The starting design is a nanobody modelled against the strands and neighbouring loops of a lipocalin-like domain-containing protein from Bacteroidales.

Target sequence: MVCMTWGCDKKWPINGNLDGYWQLMTVETKANGTKTDCHRMYMGIQLHMVELTDLGGNGYKSFFGEFSYDEDQDIVIIKNLKGKNATSDDGQLAAIPDLNPYGINAQETVFKVVKADGKALILESDYARLTLRSF

Starting nanobody: QVQLVQSGGGLVQAGGSLRLSCAASVRLSSIQIMGWYRQAPGKQRELVADIFNSGETLYADSGKGRFTISRDNAKNTVYLQMNRLKPEDTAVYYCHAFVAFELESDAWGQGTQVTVSS

A model of the two together, with the target as the first chain:
């Protein structure tokens, strides 16, 4: 029953090699080529959700957002990032400056998937190139 | 959500050892990162050690070479073995768990005092 009208590989995981929990290692901004080594910052990818987390004491905020992967175009869209606080900013989009440490400078960001082999993940937008590793 | 119950700690002379324990209310396999933080009076809470779901570990410089984080999945428990303790290790030690994709991703233990006398 699982493989009736769909190919068996299309049901799970929907994000392929992008699915899982990733440590954000570097953010390289394209405008000036600045490459920042990230300290204990993470990106989770599950279903249609992305989670951005600072555990490094860097003073950054943490967020949930929408994640979609277009396998045919090898493009990721991250949008509608909101703070992780059930009792305050519920429903409000994150301020862009709060997203900049994660290499995001817009409410909707399109990334090309430069590399996704299950161990390394490299995402590149017009703003930044993000290098992640599985942990 | 996740509850963390700490045990261990106390008063020890410099050069001594202590082992801290932290029991989780869920299987450790469902927790992405567990670790230990500490906070001395008037100081910010700081990382001591992390252990990732993979088993990989990370140590802050302050305890590197002296502290060892480990886990027992059967007992849902994470440990911090602290050797060659110094007076500057005096702090309240907190167990920490991070569970991804939760509104309250961070869980903290109740804290345990470690006091190292000279």

Every structure and effect on binding described here comes from calculation, not experiment. Numbering runs sequentially along each chain, without an antibody scheme, and all mutations are in the binder.

In CDR3, binder F101 lies among target Y21, G44, I45, Q46, M49, V50, E51 and F64, while binder F98 rests on target T53 and L55. Binder Y37, L47, D50 and L58 gather around target R40, and binder I33 and F52 cover target Y42 and F135. Each variant is built on, and compared with, the best design so far, called the parent sequence.

What happens with D to Y at position 50, in CDR2?

Prediction: Computed binding goes down sharply. Binder D50 forms a salt bridge with target R40, and with tyrosine there is no reliable model of the complex. A bulky, neutral ring is probably a poor substitute for the charge that complements arginine.

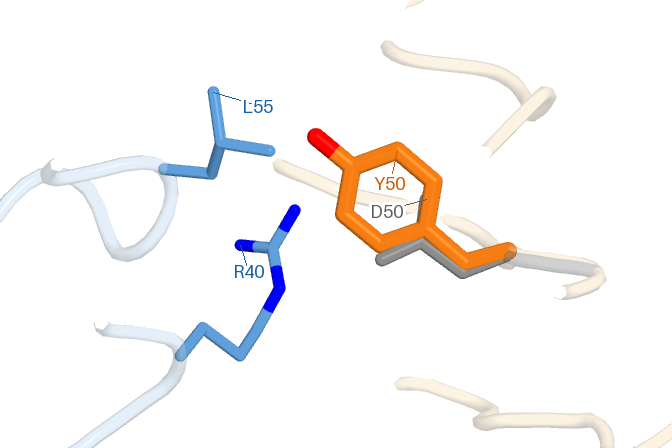
D to Y at position 50, overlaid on the parent pose, with the old side chain gray, the new one orange, and target R40 and L55 blue. The close-ups each come from a single predicted structure, whose polar contacts are dashed; the text follows the consensus of the predictions, so the two can differ.

What does a charge reversal in CDR2, E to K at position 56, do?

Prediction: It is predicted to improve binding, and K56 enters the parent sequence. Glutamate forms a salt bridge with target R133, whereas lysine only grazes target S134. These contacts do not explain the gain.

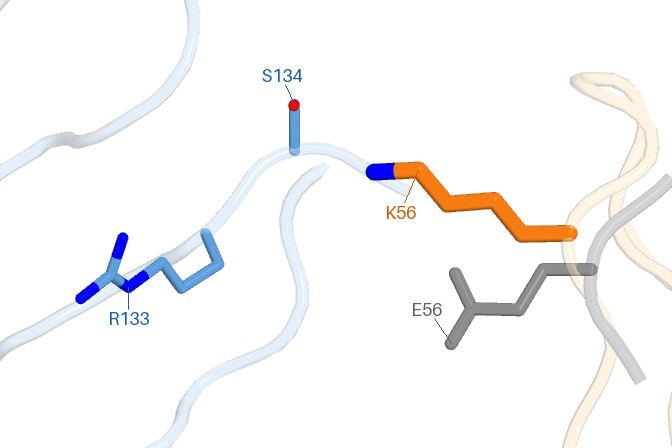
E to K at position 56, beside target R133 and S134.

How does D to N at position 50 fare together with F to L at position 101?

Prediction: This variant is a far poorer predicted binder, with no dependable placement on the target. Asparagine removes the charge facing target R40, and leucine removes the ring lying against target Y21 and its neighbours. Either loss could be responsible.

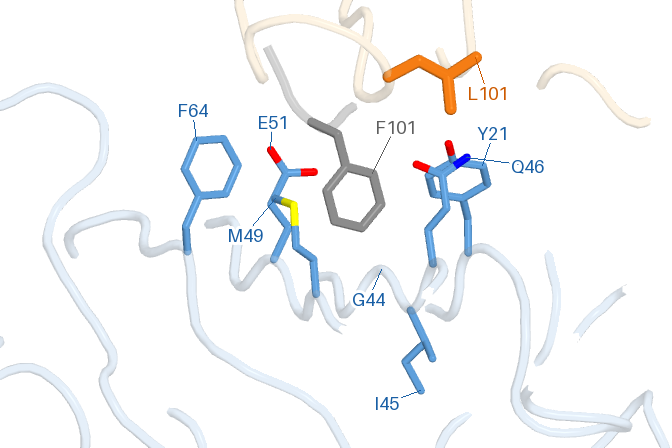
F to L at position 101, overlaid on the parent pose near target Y21, M49 and F64.

What about F to V at position 52 with F to E at position 98?

Prediction: The calculation strongly disfavors the pair and leaves the binding arrangement uncertain. In the parent, binder F52 covers target Y42 and F135, and binder F98 covers target T53 and L55. Shrinking one side chain and charging the other plausibly sacrifices hydrophobic packing, though their effects cannot be separated.

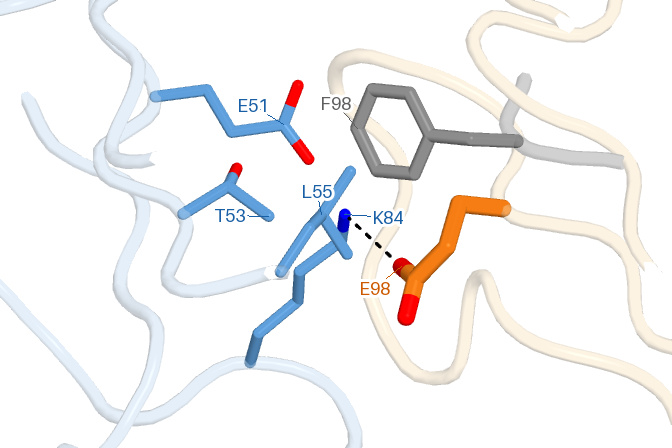
F to E at position 98, with target E51, T53, L55 and K84.

What follows from exchanging one ring for another, F to H at position 101?

Prediction: The mutation is predicted to weaken binding greatly. Phenylalanine spans the target strands around Y21, I45 and M49, while the histidine variant has no trustworthy pose. A smaller, more polar ring probably fits that surface less well.

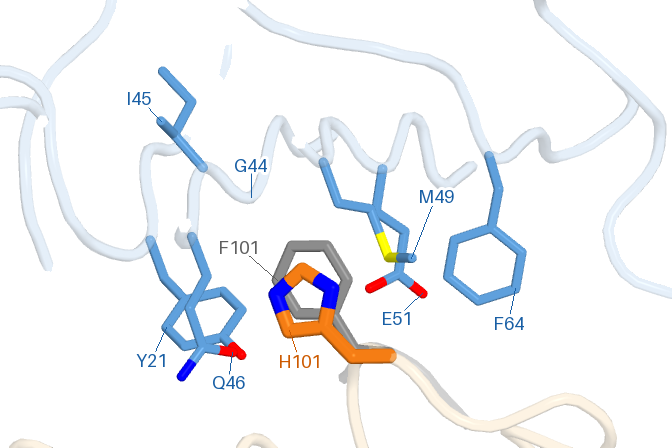
F to H at position 101, among target Y21, I45, M49 and F64.

How do Q to N at position 32 and A to G at position 100 affect the interface?

Prediction: Computed binding goes down. In CDR1, asparagine still rests on target Y21, as glutamine does. Glycine gives up alanine's packing on that ring and only brushes target Y21 and E51. Thinner coverage may matter, but neither mutation is tested alone.

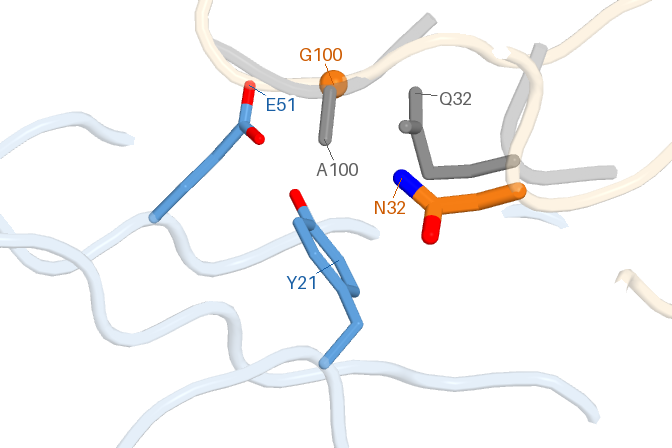
Q to N at position 32 and A to G at position 100, near target Y21 and E51.

What comes of L to F at position 58 plus F to Y at position 101?

Prediction: Together they are predicted to impair binding. Binder L58 lies against target R40, which phenylalanine hardly reaches. Binder Y101 retains much of the old packing and adds a hydrogen bond to the backbone of target I45, but loses target V50 and F64. The new bond apparently does not offset the lost packing.

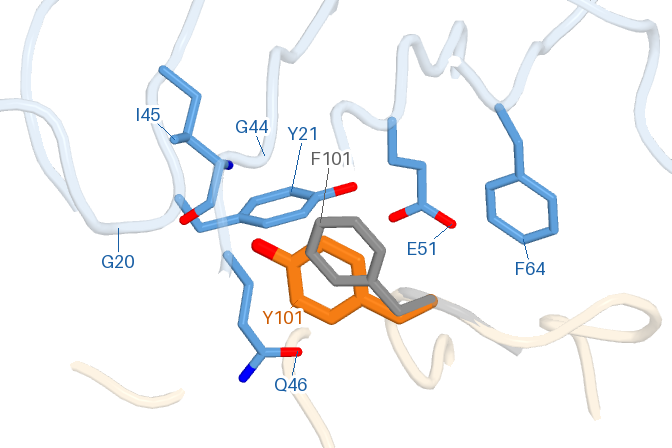
F to Y at position 101, with target Y21, I45, E51 and F64.

How does a small polar side chain behave, with D to S at position 50?

Prediction: It is heavily disfavored by the calculation, and no convincing complex emerges. Serine cannot reproduce the salt bridge to target R40. Since both small and large neutral replacements fare badly, the negative charge is probably what counts.

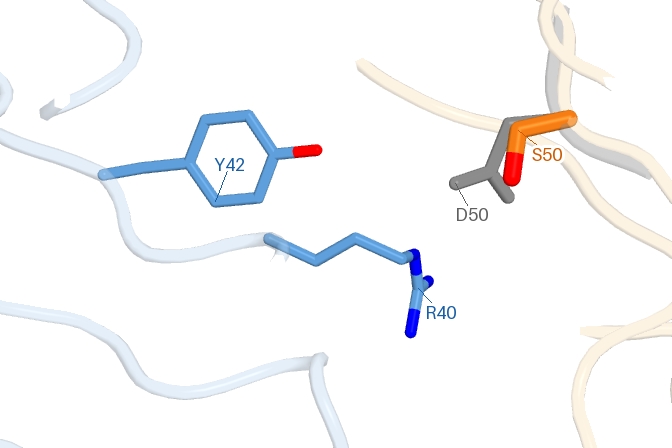
D to S at position 50, overlaid on the parent pose beside target R40 and Y42.

What happens in CDR3 with L to P at position 103 and S to G at position 105?

Prediction: The pair is predicted to strengthen binding, and both mutations join the parent sequence. Proline settles against target F64, which leucine only skims in the parent, while glycine gives up serine's hydrogen bond to target K84. Elsewhere, binder S54 gains a hydrogen bond to the backbone of target F135, and binder F101 loses its packing on target F64. Proline restricts a backbone and glycine frees it, so a changed loop shape may underlie the joint gain.

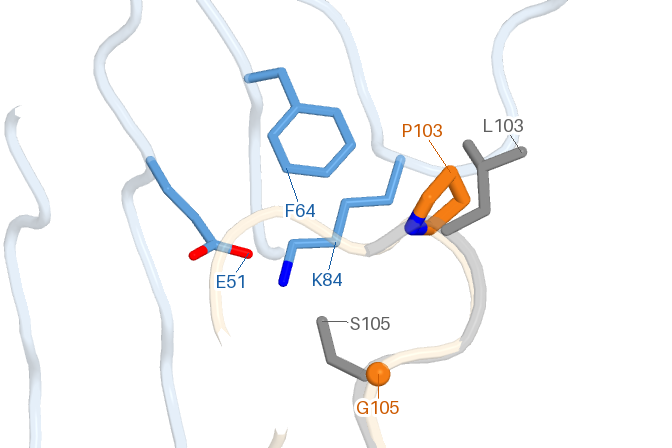
L to P at position 103 and S to G at position 105, with target E51, F64 and K84.

What is the effect of S to Y at position 54 with F to N at position 98?

Prediction: Computed binding drops steeply, and the nanobody cannot be placed with confidence. Tyrosine may crowd the spot where serine bonds to the backbone of target F135. Asparagine removes a ring that now lies against target Y21, T53 and L55. Either could account for the drop.

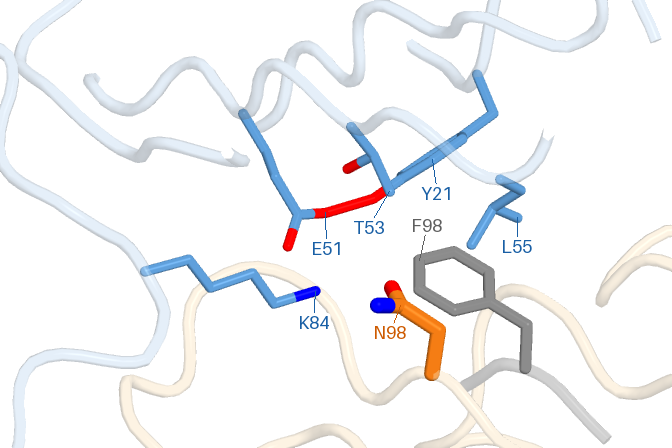
F to N at position 98, near target Y21, T53 and L55.

How do Q to W at position 32 and A to E at position 100 fare?

Prediction: The variant is a much poorer predicted binder. Both positions still contact target Y21, but binder I33 and F52 lose their packing on target Y42, and binder S54 loses its bond to target F135. The larger side chains may nudge the neighbouring loops out of place.

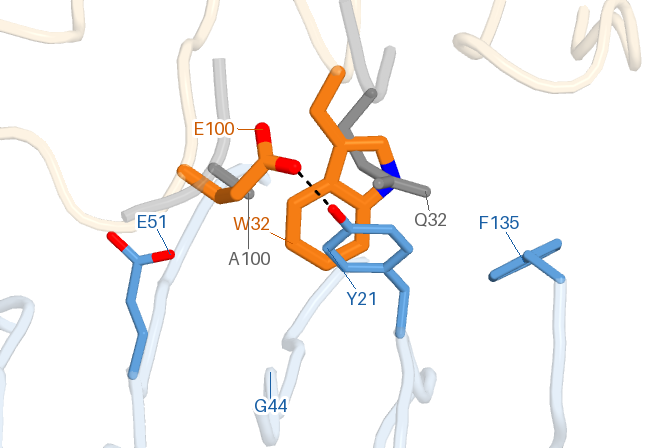
Q to W at position 32 and A to E at position 100, with target Y21, G44, E51 and F135.

What does D to Y at position 106, late in CDR3, bring?

Prediction: It is predicted to impair binding severely. Tyrosine lies against target L55, which aspartate scarcely meets, but binder F52 loses its packing on target Y42. That exchange does not readily explain so large a decline, and it shows that a new contact need not help.

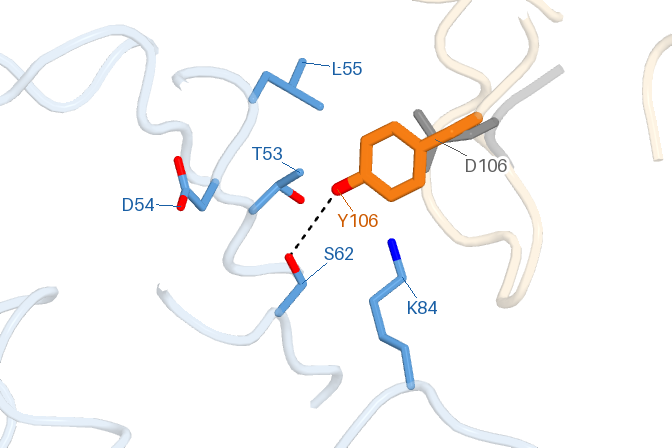
D to Y at position 106, beside target T53, D54 and L55.

And what of E to P at position 102?

Prediction: The calculation strongly disfavors it and yields no reliable pose. Glutamate makes only glancing contact with target E51, F64 and K84, so the cause may lie in the backbone. Proline could distort the loop immediately beside binder F101.

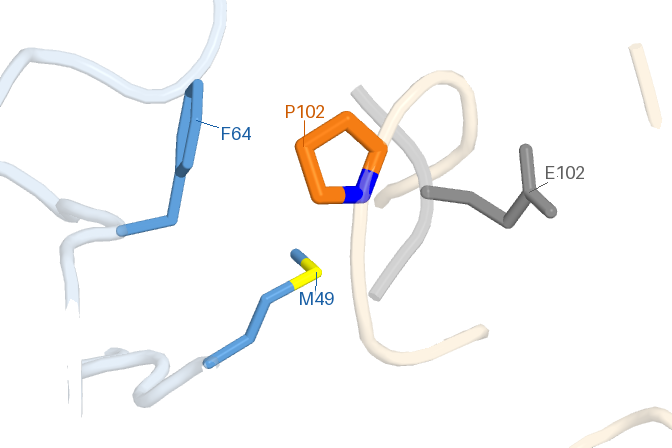
E to P at position 102, with target M49 and F64.

How does CDR2 respond to F to Y at position 52 and K to T at position 56?

Prediction: These mutations are predicted to weaken binding. Tyrosine stays against target F135 and hydrogen-bonds to target Y42 in place of packing on it. Threonine loses the contact that lysine now makes with target F135. Binder I33 gains packing on that residue, while binder S54 loses its bond to it. The losses seem to outweigh the gains.

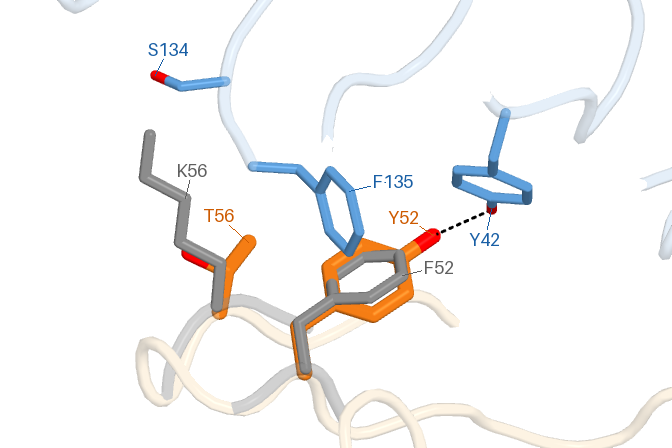
F to Y at position 52 and K to T at position 56, near target Y42, S134 and F135.

What happens with K to E at position 56 and A to G at position 100?

Prediction: Computed binding goes up, and both mutations pass into the parent sequence. Glutamate trades lysine's packing on target F135 for the original salt bridge with target R133. Glycine again leaves only light contact with target Y21 and E51. Binder Q32 and I33 gain packing on target F135, as does binder H96 on target L55. Meanwhile, binder F52, S54 and P103 lose their respective contacts with target Y42, F135 and F64. Both E56 and G100 appear on the losing side of earlier comparisons, so their value probably depends on the surrounding sequence.

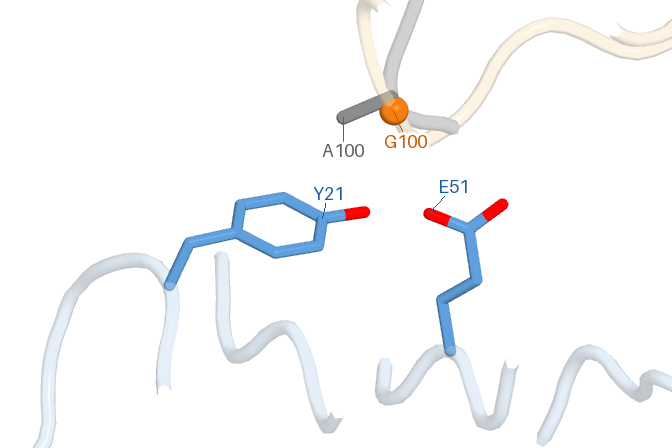
A to G at position 100, beside target Y21 and E51.

How does a branched hydrophobic side chain fare, with F to I at position 101?

Prediction: The result is a far poorer predicted binder. The backbone hydrogen bonds to target Y21 and E51 survive, but packing on target Y21, V50 and F64 disappears. Isoleucine seems to lack the reach of the flat aromatic ring.

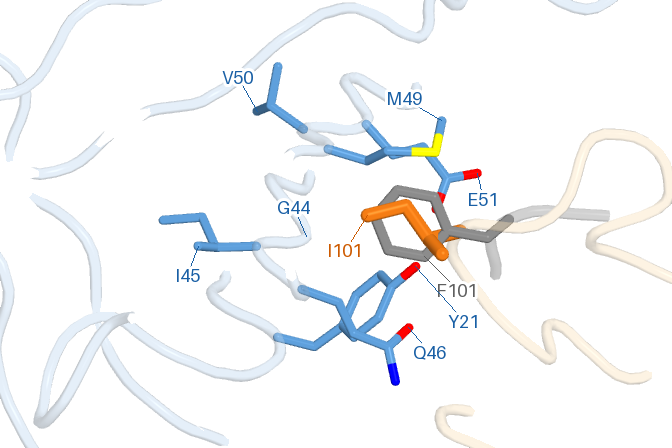
F to I at position 101, among target Y21, M49, V50 and E51.

The best design overall carries A to G at position 100, L to P at position 103 and S to G at position 105, with position 56 back to glutamate. It is a far better predicted binder than the start, and its interface is modelled with confidence.

Final nanobody: QVQLVQSGGGLVQAGGSLRLSCAASVRLSSIQIMGWYRQAPGKQRELVADIFNSGETLYADSGKGRFTISRDNAKNTVYLQMNRLKPEDTAVYYCHAFVGFEPEGDAWGQGTQVTVSS

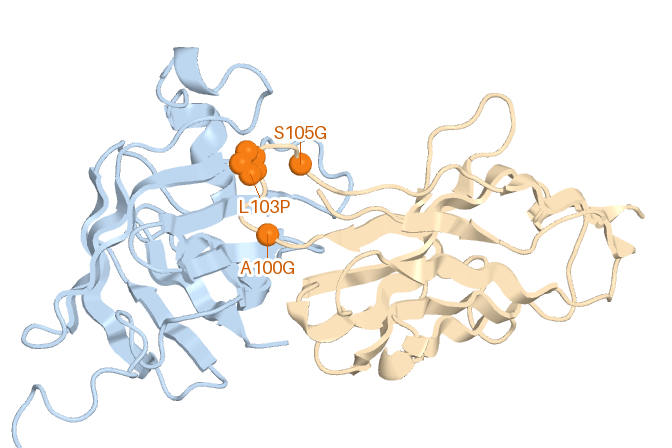
The whole final complex, with the target pale blue, the binder pale orange, and side chains that differ from the start as orange spheres.

Against this target, the predictions favor phenylalanine at binder position 101, spread across the strands around target Y21, M49 and F64, with its backbone bonded to target Y21 and E51. They also favor aspartate at position 50 facing target R40, supported by binder Y37, L47 and L58. Hydrophobic binder I33, F52 and F98 cover the patches around target Y42, F135 and L55, although no single mutation tests them. Binder E56 pairs with target R133, but that salt bridge is not essential in every setting.

In CDR3, the calculation favors G100, P103 and G105 in combination. It argues against neutral residues at 50, smaller or more polar replacements at 101, proline at 102 and tyrosine at 106. On the weaker evidence of paired mutations, it also disfavors polar side chains at 98 and added bulk at 32 and 100 together.